# Fitting a minibinder to a PTS EIIA domain

How does a small helical protein hold on to a surface that is only partly greasy? At this site, leucine, phenylalanine and alanine lie among glutamines, asparagines and serines. A binder has to cover the nonpolar patches without stranding polar groups that could otherwise bond to water.

The target is a PTS EIIA type-2 domain-containing protein from Companilactobacillus, possibly just one domain of it, and the binder has 73 residues. All structures and binding effects here come from computation, not measurement.

Target: MFKIFRKNHTTANIELKDNNQLSALKLAAKKAADEFNIDEQNIQSSIFASAAAGNIIIEDRAVFMFATSEKKSNVHTMTLTFKDPIAWGNDKTPIDYIIVGIFPEDSEQSTVDDMTDKITNIMHDKSSQLDDIKFNDSGLNKLNQSFTD

Starting design: DELRREQKKTIQDIADYIIKRLEKRNRESGGDKKFSKSSQALISSVRMLLRSYMENGSSTSALILLDLREEVQ

Predicted complex (target, then binder):
Amino acid sequence: MFKIFRKNHTTANIELKDNNQLSALKLAAKKAADEFNIDEQNIQSSIFASAAAGNIIIEDRAVFMFATSEKKSNVHTMTLTFKDPIAWGNDKTPIDYIIVGIFPEDSEQSTVDDMTDKITNIMHDKSSQLDDIKFNDSGLNKLNQSFTD
Amino acid sequence: DELRREQKKTIQDIADYIIKRLEKRNRESGGDKKFSKSSQALISSVRMLLRSYMENGSSTSALILLDLREEVQ
Repeated sequence: MFKIFRKNHTTANIELKDNNQLSALKLAAKKAADEFNIDEQNIQSSIFASAAAGNIIIEDRAVFMFATSEKKSNVHTMTLTFKDPIAWGNDKTPIDYIIVGIFPEDSEQSTVDDMTDKITNIMHDKSSQLDDIKFNDSGLNKLNQSFTD
Repeated sequence: DELRREQKKTIQDIADYIIKRLEKRNRESGGDKKFSKSSQALISSVRMLLRSYMENGSSTSALILLDLREEVQ
């Protein structure tokens, strides 16, 4: 199988006007809606539900959130990095990676868990490179593509 | 303790207000299936946000509920 160009579902080194968790969640919803042609209100509701269930923190710097879409038949990911870390949750974890997994609406929990494990392992394997990757458009896109390979 | 209980009551009232507004909008949509489904999904999320705040003290959930209240006014 040869590799052809995949659509770039990443944005590196974002500067939020209001550097806080709520602003980051809204941006993630807006970008996911635009990138995957999903109704923004529906994906925002899904992202808020994920936040309510407790986001998964990876390598003390990345947050993985899941969302569902009735328009998708397979799992997609979008990865965002931030110039300045965002204080996340009650623990105020300094987050500079946001990974959004977009799942078919009827996905089983085991599918979400398998993707979570895969992303966690990849981020762990790349942990020493994450400071460089977050500023590198090409590196970030390659990282995000690896979540769904 | 009394402050914490007052904060929880306030967040409960905010969530109830949001749900009430969404239910009203849903009734007024004239049976638009797409609008009704979107409203029901958001209502479900509001209930999850409230539960997470009440049971786990999730500051994220409280912030989202405050924001949603502003959007439905």

The binder initially docks through its second and third helices. On helix 2, Met48 and Leu49 rest against the target's Ala49 and Ala52. On helix 3, Ile64 and Leu68 meet the target's Phe48, while Asp67 and Glu71 form salt bridges with its Lys26. Each design makes its swaps in the current lead, the best sequence so far, and is compared with it.

## Design 1: p.Met48Phe/p.Leu49Trp

By the model's reckoning, the p.Met48Phe/p.Leu49Trp variant is a far weaker binder than the starting design. The original helix 2 residues lie against the target's Ala49 and Ala52, and the variant has no reliable docked structure. Two rigid aromatics may be too bulky for this closely fitting stretch, though either could be responsible.

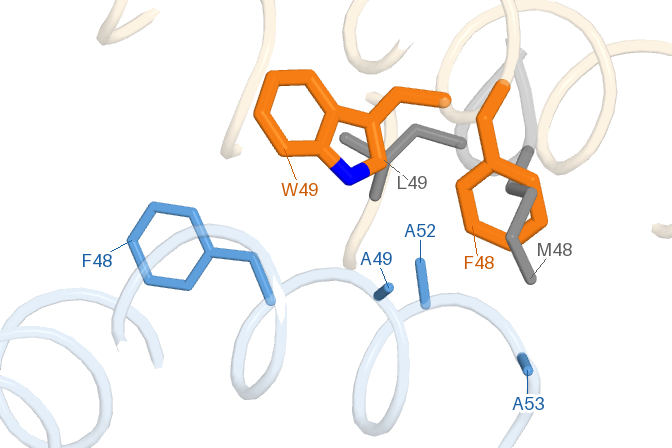
The p.Met48Phe/p.Leu49Trp swaps beside the target's Phe48, Ala49 and Ala52, with old side chains in gray, new ones in orange and target residues in blue. In every panel, a dashed line is a polar contact in that particular model; the text follows the consensus of the predictions, so the two can differ.

## Design 2: p.Thr60Gln

Predicted binding after p.Thr60Gln is weaker. Thr60, early in helix 3, both packs against and hydrogen-bonds to the target's Gln21. Glutamine can also hydrogen-bond, but it is longer and more flexible, and in this background no convincing complex emerges. The starting design remains the current lead.

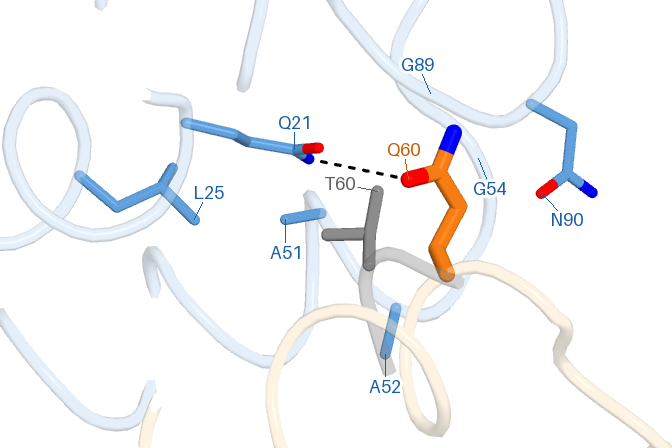
The p.Thr60Gln swap near the target's Gln21, Ala51 and Asn90.

## Design 3: p.Leu42Ile/p.Ser61Asn

The modelled interaction made by the p.Leu42Ile/p.Ser61Asn variant loses a great deal of strength against the current lead. The binder's Leu42 only grazes the target's Ser45, as its Ser61 does the target's Ala52. Such faint contacts do not explain why the variant's placement becomes uncertain.

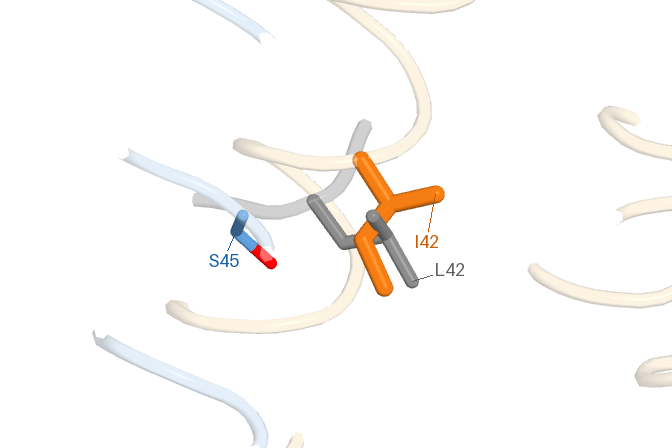
The p.Leu42Ile swap next to the target's Ser45.

## Design 4: p.Leu63Ile

I'd call p.Leu63Ile a predicted winner for binding the target. Leu63, on helix 3, hardly reaches the target's Leu22, whereas isoleucine settles against its Gln21 and Gly89. Branching closer to the backbone seems to suit this spot.

The whole binder shifts as well. Its Lys37 now pairs with the target's Asp39, its Met48 reaches the target's Phe48, and its Ser58 hydrogen-bonds to the backbone of the target's Ala52. It gives up hydrogen bonds from Ser38 and Ser45, along with Leu49's packing. This design becomes the current lead.

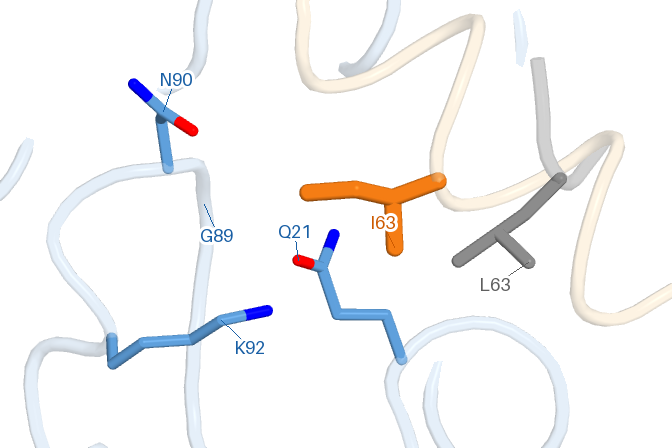
The p.Leu63Ile swap among the target's Gln21, Gly89 and Asn90.

## Design 5: p.Thr60Gln

With p.Thr60Gln introduced into the new lead, the computed affinity of the binder for the target falls sharply. In the shifted pose, Thr60 sits against the target's Ala51. Glutamine exchanges that contact for a hydrogen bond to the target's Gln21, apparently a poor trade here. Threonine stays.

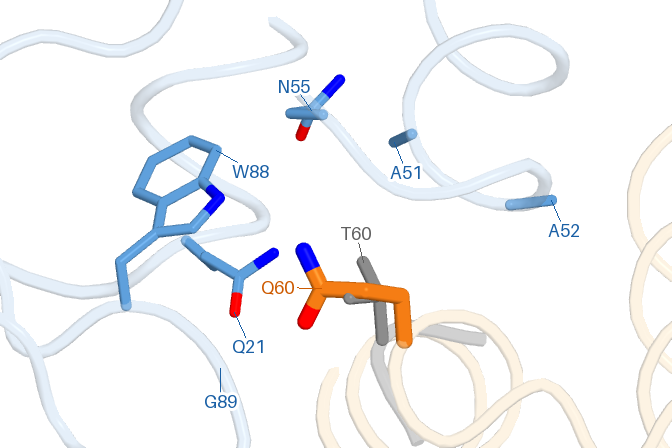
The p.Thr60Gln swap with the target's Gln21, Ala51 and Asn55.

## Design 6: p.Asp67Pro

For the p.Asp67Pro variant, the prediction is that binding to the target deteriorates badly. The binder's Asp67 lies against the target's Asn20 and Leu22 and hydrogen-bonds to the latter's backbone. Proline cannot make that bond, and it also lacks the backbone NH a helix needs. A distorted helix 3 would plausibly explain why the model cannot dock this variant with confidence.

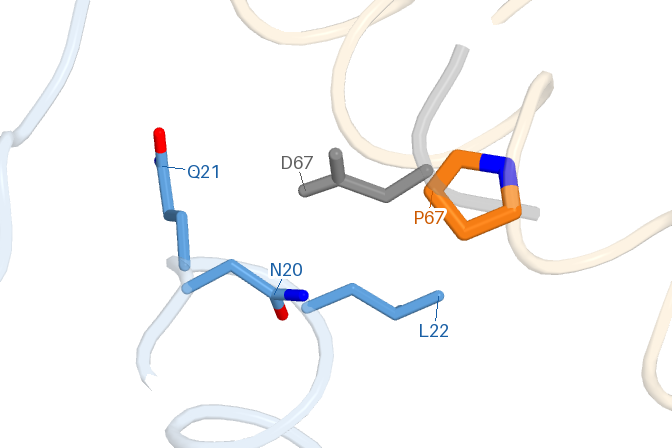
The p.Asp67Pro swap facing the target's Asn20, Gln21 and Leu22.

## Design 7: p.Lys37Arg/p.Asp67Leu

By the model's reckoning, the p.Lys37Arg/p.Asp67Leu variant is a stronger binder than the current lead. Arg37, on helix 2, keeps the salt bridge to the target's Asp39. Leu67 still covers the target's Asn20 and Leu22 but drops the backbone hydrogen bond, and the binder's Ile63 loses touch with the target's Gln21.

Removing a charge from beside a target leucine could help, as could arginine's broader charged group. The credit cannot be divided, and both swaps carry forward.

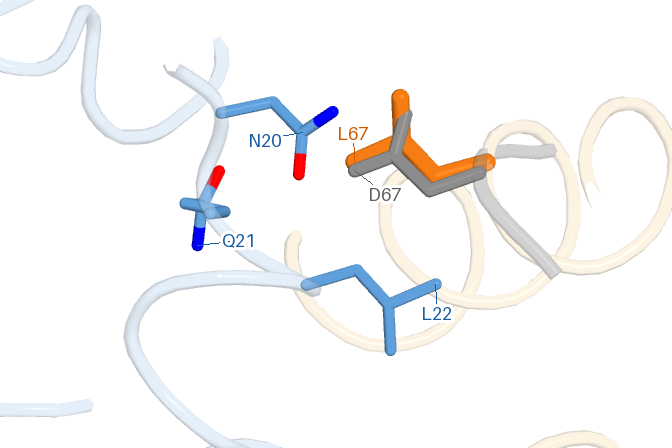
The p.Asp67Leu swap beside the target's Asn20, Gln21 and Leu22.

## Design 8: p.Met48Tyr/p.Thr60Val

Binding after p.Met48Tyr/p.Thr60Val is predicted to be much weaker. The binder's Met48 spans the target's Phe48, Ala49 and Ala52, and its Thr60 touches the target's Ala51. The variant yields no trustworthy complex. As in design 1, a ring may fit poorly where flexible methionine lies, but losing the threonine hydroxyl could matter too.

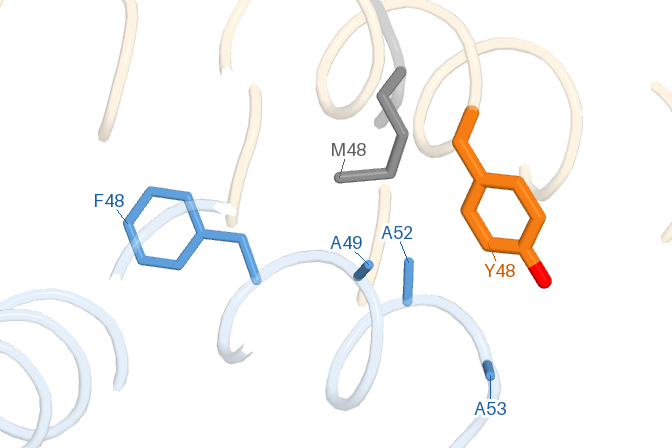
The p.Met48Tyr swap against the target's Phe48, Ala49 and Ala52.

## Design 9: p.Thr60Gln

The interaction made by the p.Thr60Gln variant gains predicted strength over the current lead. Threonine's contact with the target's Ala51 gives way to a hydrogen bond with its Asn55, a natural pairing of two amides.

In design 5, the same glutamine bonds to the target's Gln21 instead. Only Arg37 and Leu67 distinguish the two binders, so the value of this side chain seems to depend on how the rest of the binder positions it. Gln60 joins the lead.

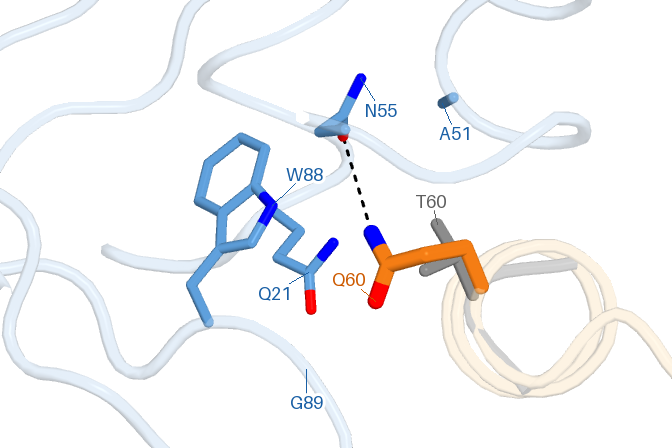
The p.Thr60Gln swap alongside the target's Gln21, Ala51 and Asn55.

## Design 10: p.Ile63Val/p.Glu71Ala

I'd call p.Ile63Val/p.Glu71Ala a heavy loser for predicted binding. The binder's Ile63 now nestles against the target's Gly89 and Asn90, and its Glu71 pairs with the target's Lys26. Valine shortens the first side chain and alanine removes the charge from the second. Either loss could account for the variant having no dependable binding mode.

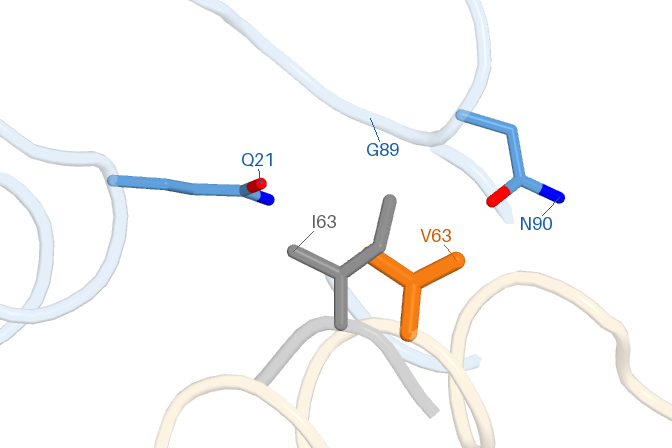
The p.Ile63Val swap near the target's Gln21, Gly89 and Asn90.

## Design 11: p.Ser45Asp

With p.Ser45Asp introduced, the binder's modelled affinity for the target drops steeply. Its Ser45, on helix 2, only brushes the target's Ser45 and Phe48, and the variant cannot be placed reliably. A carboxylate is costly to pull out of water, which may count against it in this particular sequence.

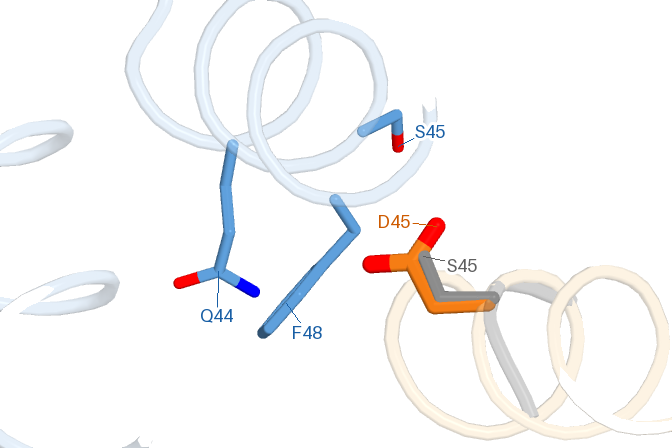
The p.Ser45Asp variant laid onto the earlier design's pose, by the target's Gln44, Ser45 and Phe48.

## Design 12: p.Met48Glu/p.Glu71Gln

For the p.Met48Glu/p.Glu71Gln variant, binding to the target is expected to deteriorate greatly. The first swap puts a charge where methionine packs against the target's Phe48 and Ala49. The second neutralizes the partner of the target's Lys26. Both look unfavorable, and with no credible complex their effects cannot be separated.

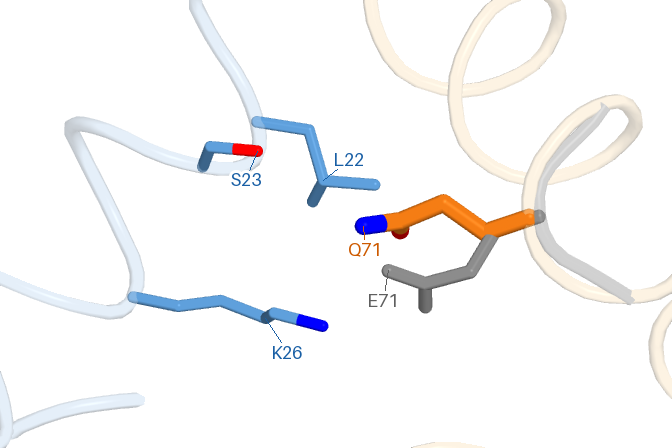
The p.Glu71Gln swap, with the variant laid onto the earlier design's pose, near the target's Leu22 and Lys26.

## Design 13: p.Leu67Gln

By the model's reckoning, the p.Leu67Gln variant is about as good a binder as the current lead. Leucine touches the target's Asn20, Gln21 and Leu22. Glutamine loses the middle contact but adds a hydrogen bond to the backbone of the target's Leu22, which may compensate. The position evidently need not be hydrophobic, though the lead keeps Leu67.

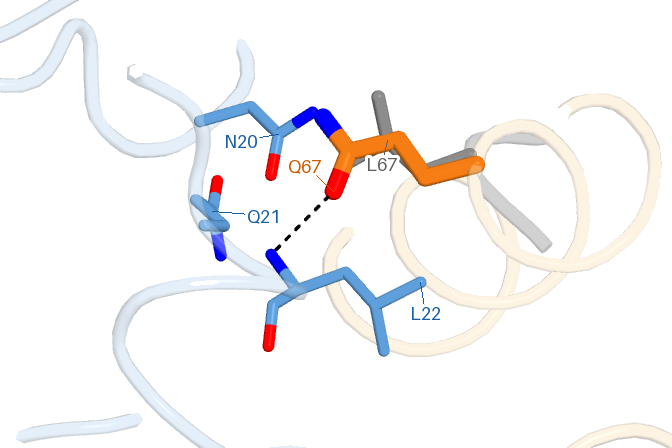
The p.Leu67Gln swap over the target's Asn20, Gln21 and Leu22.

## Design 14: p.Lys8Val/p.Ser45Asp

Computed binding after p.Lys8Val/p.Ser45Asp is stronger. Where serine made only glancing contact, Asp45 hydrogen-bonds to the target's Ser45 and packs against that residue and the target's Phe48. The binder's Ser38 also gains contact with the target's Gln41, and its Gln60 with the target's Ala51.

The sole difference from design 11 is Val8, on helix 1, where neither lysine nor valine touches the target consistently. It may act through the binder's own fold, but the contacts do not explain the reversal. Both swaps enter the lead.

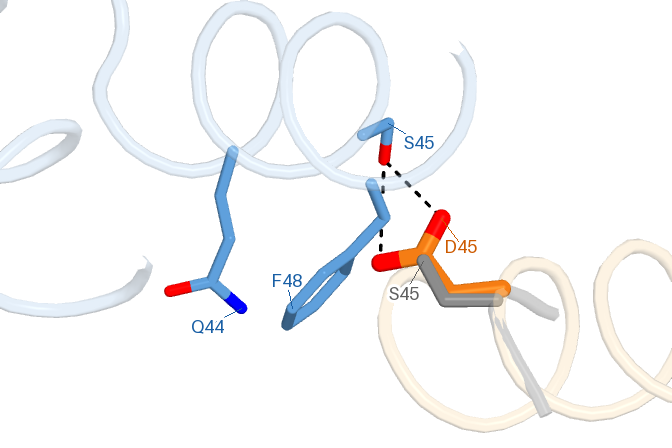
The p.Ser45Asp swap beside the target's Gln44, Ser45 and Phe48.

## Design 15: p.Ala41Asp

The predicted interaction made by the p.Ala41Asp variant loses much of its strength against the current lead. The binder's Ala41, on helix 2, sits against the target's Gln41, and with aspartate the docking becomes uncertain. There may be little room for more than a methyl group, and the new charge is also just one helical turn from the binder's Asp45.

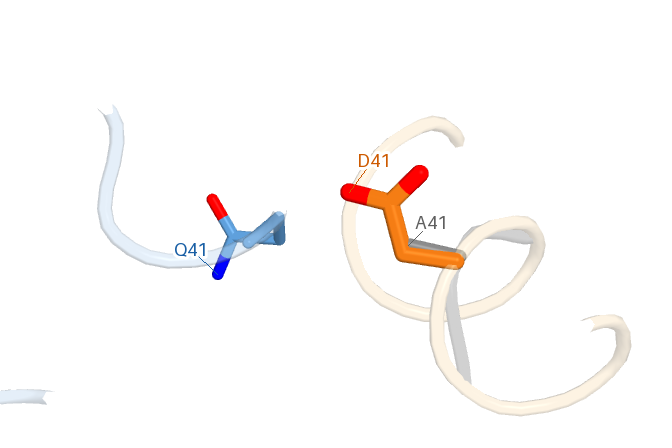
The p.Ala41Asp variant laid onto the earlier design's pose, opposite the target's Gln41.

## Design 16: p.Ser38Lys/p.Ser61Ala

I'd call p.Ser38Lys/p.Ser61Ala roughly neutral for predicted binding. Lys38 rests on the target's Gln41 just as serine does, and Ala61 remains barely within reach of the target's Ala52. The binder's Ile64 loses contact with the target's Phe48, with no clear net cost. The lead is unchanged.

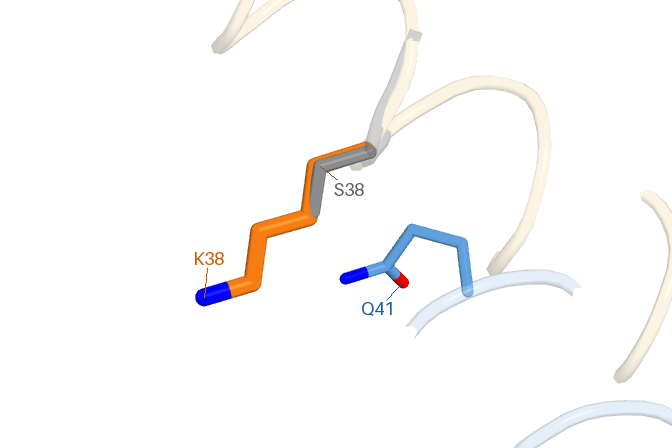
The p.Ser38Lys swap next to the target's Gln41.

## Design 17: p.Ala41Gln/p.Ser61Ile

With p.Ala41Gln/p.Ser61Ile introduced, the expected affinity of the binder for the target falls a long way. Both swaps enlarge small residues, one facing the target's Gln41 and the other near its Ala52, and the model finds no secure fit. Crowding would agree with designs 3 and 15, though it could arise at either position.

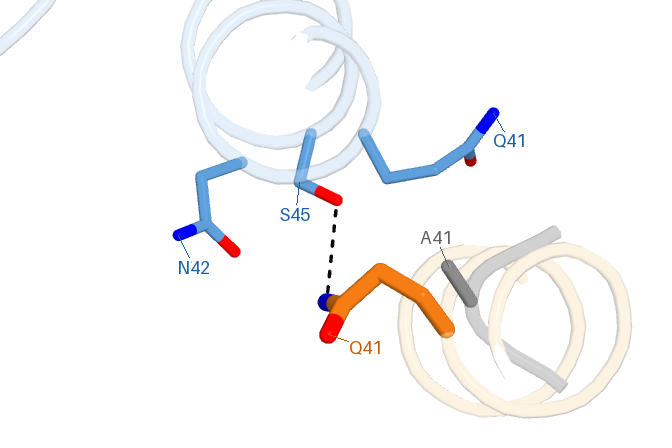
The p.Ala41Gln swap near the target's Gln41, Asn42 and Ser45.

## What this target wants

The best binder overall is design 14, carrying p.Lys8Val/p.Lys37Arg/p.Ser45Asp/p.Thr60Gln/p.Leu63Ile/p.Asp67Leu. Its interface is modelled with confidence, and it is predicted to bind far better than the starting design.

Final design: DELRREQVKTIQDIADYIIKRLEKRNRESGGDKKFSRSSQALISDVRMLLRSYMENGSSQSAIILLLLREEVQ

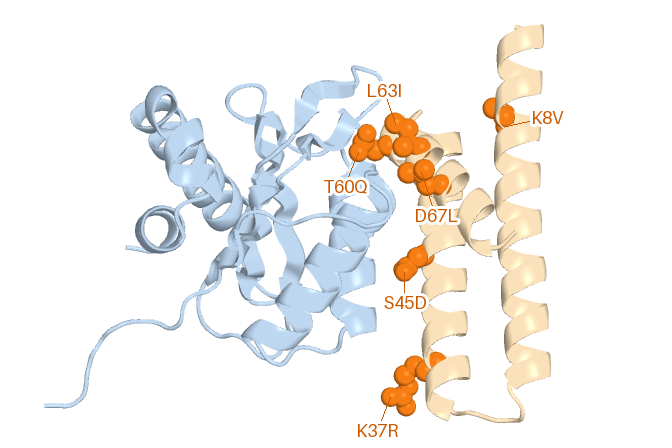
The final complex, with the target in pale blue, the binder in pale orange and side chains that differ from the start as orange spheres.

On the binder's helix 3, the predictions favor a run of aliphatic side chains: Ile63 against the target's Gly89 and Asn90, Ile64 against its Leu25 and Phe48, and Leu67 and Leu68 around its Leu22. Glutamine serves about equally well at position 67. Glu71 keeps its salt bridge to the target's Lys26, and both designs that remove it fare badly, though each carries a second swap.

On helix 2, they favor a small Ala41 against the target's Gln41 and a flexible, nonpolar Met48 across its Phe48 and Ala49. In the following loop, the binder's Ser58 hydrogen-bonds to the backbone of the target's Ala52. Two polar choices depend on context: Asp45 is favored only alongside Val8, and Gln60, which ends up against the target's Ala51, only once Arg37 and Leu67 are present.

The predictions argue against proline at binder position 67 and aspartate at 41. Less firmly, because the evidence comes from paired swaps, they also discourage rings or a charge at 48 and larger side chains at 61.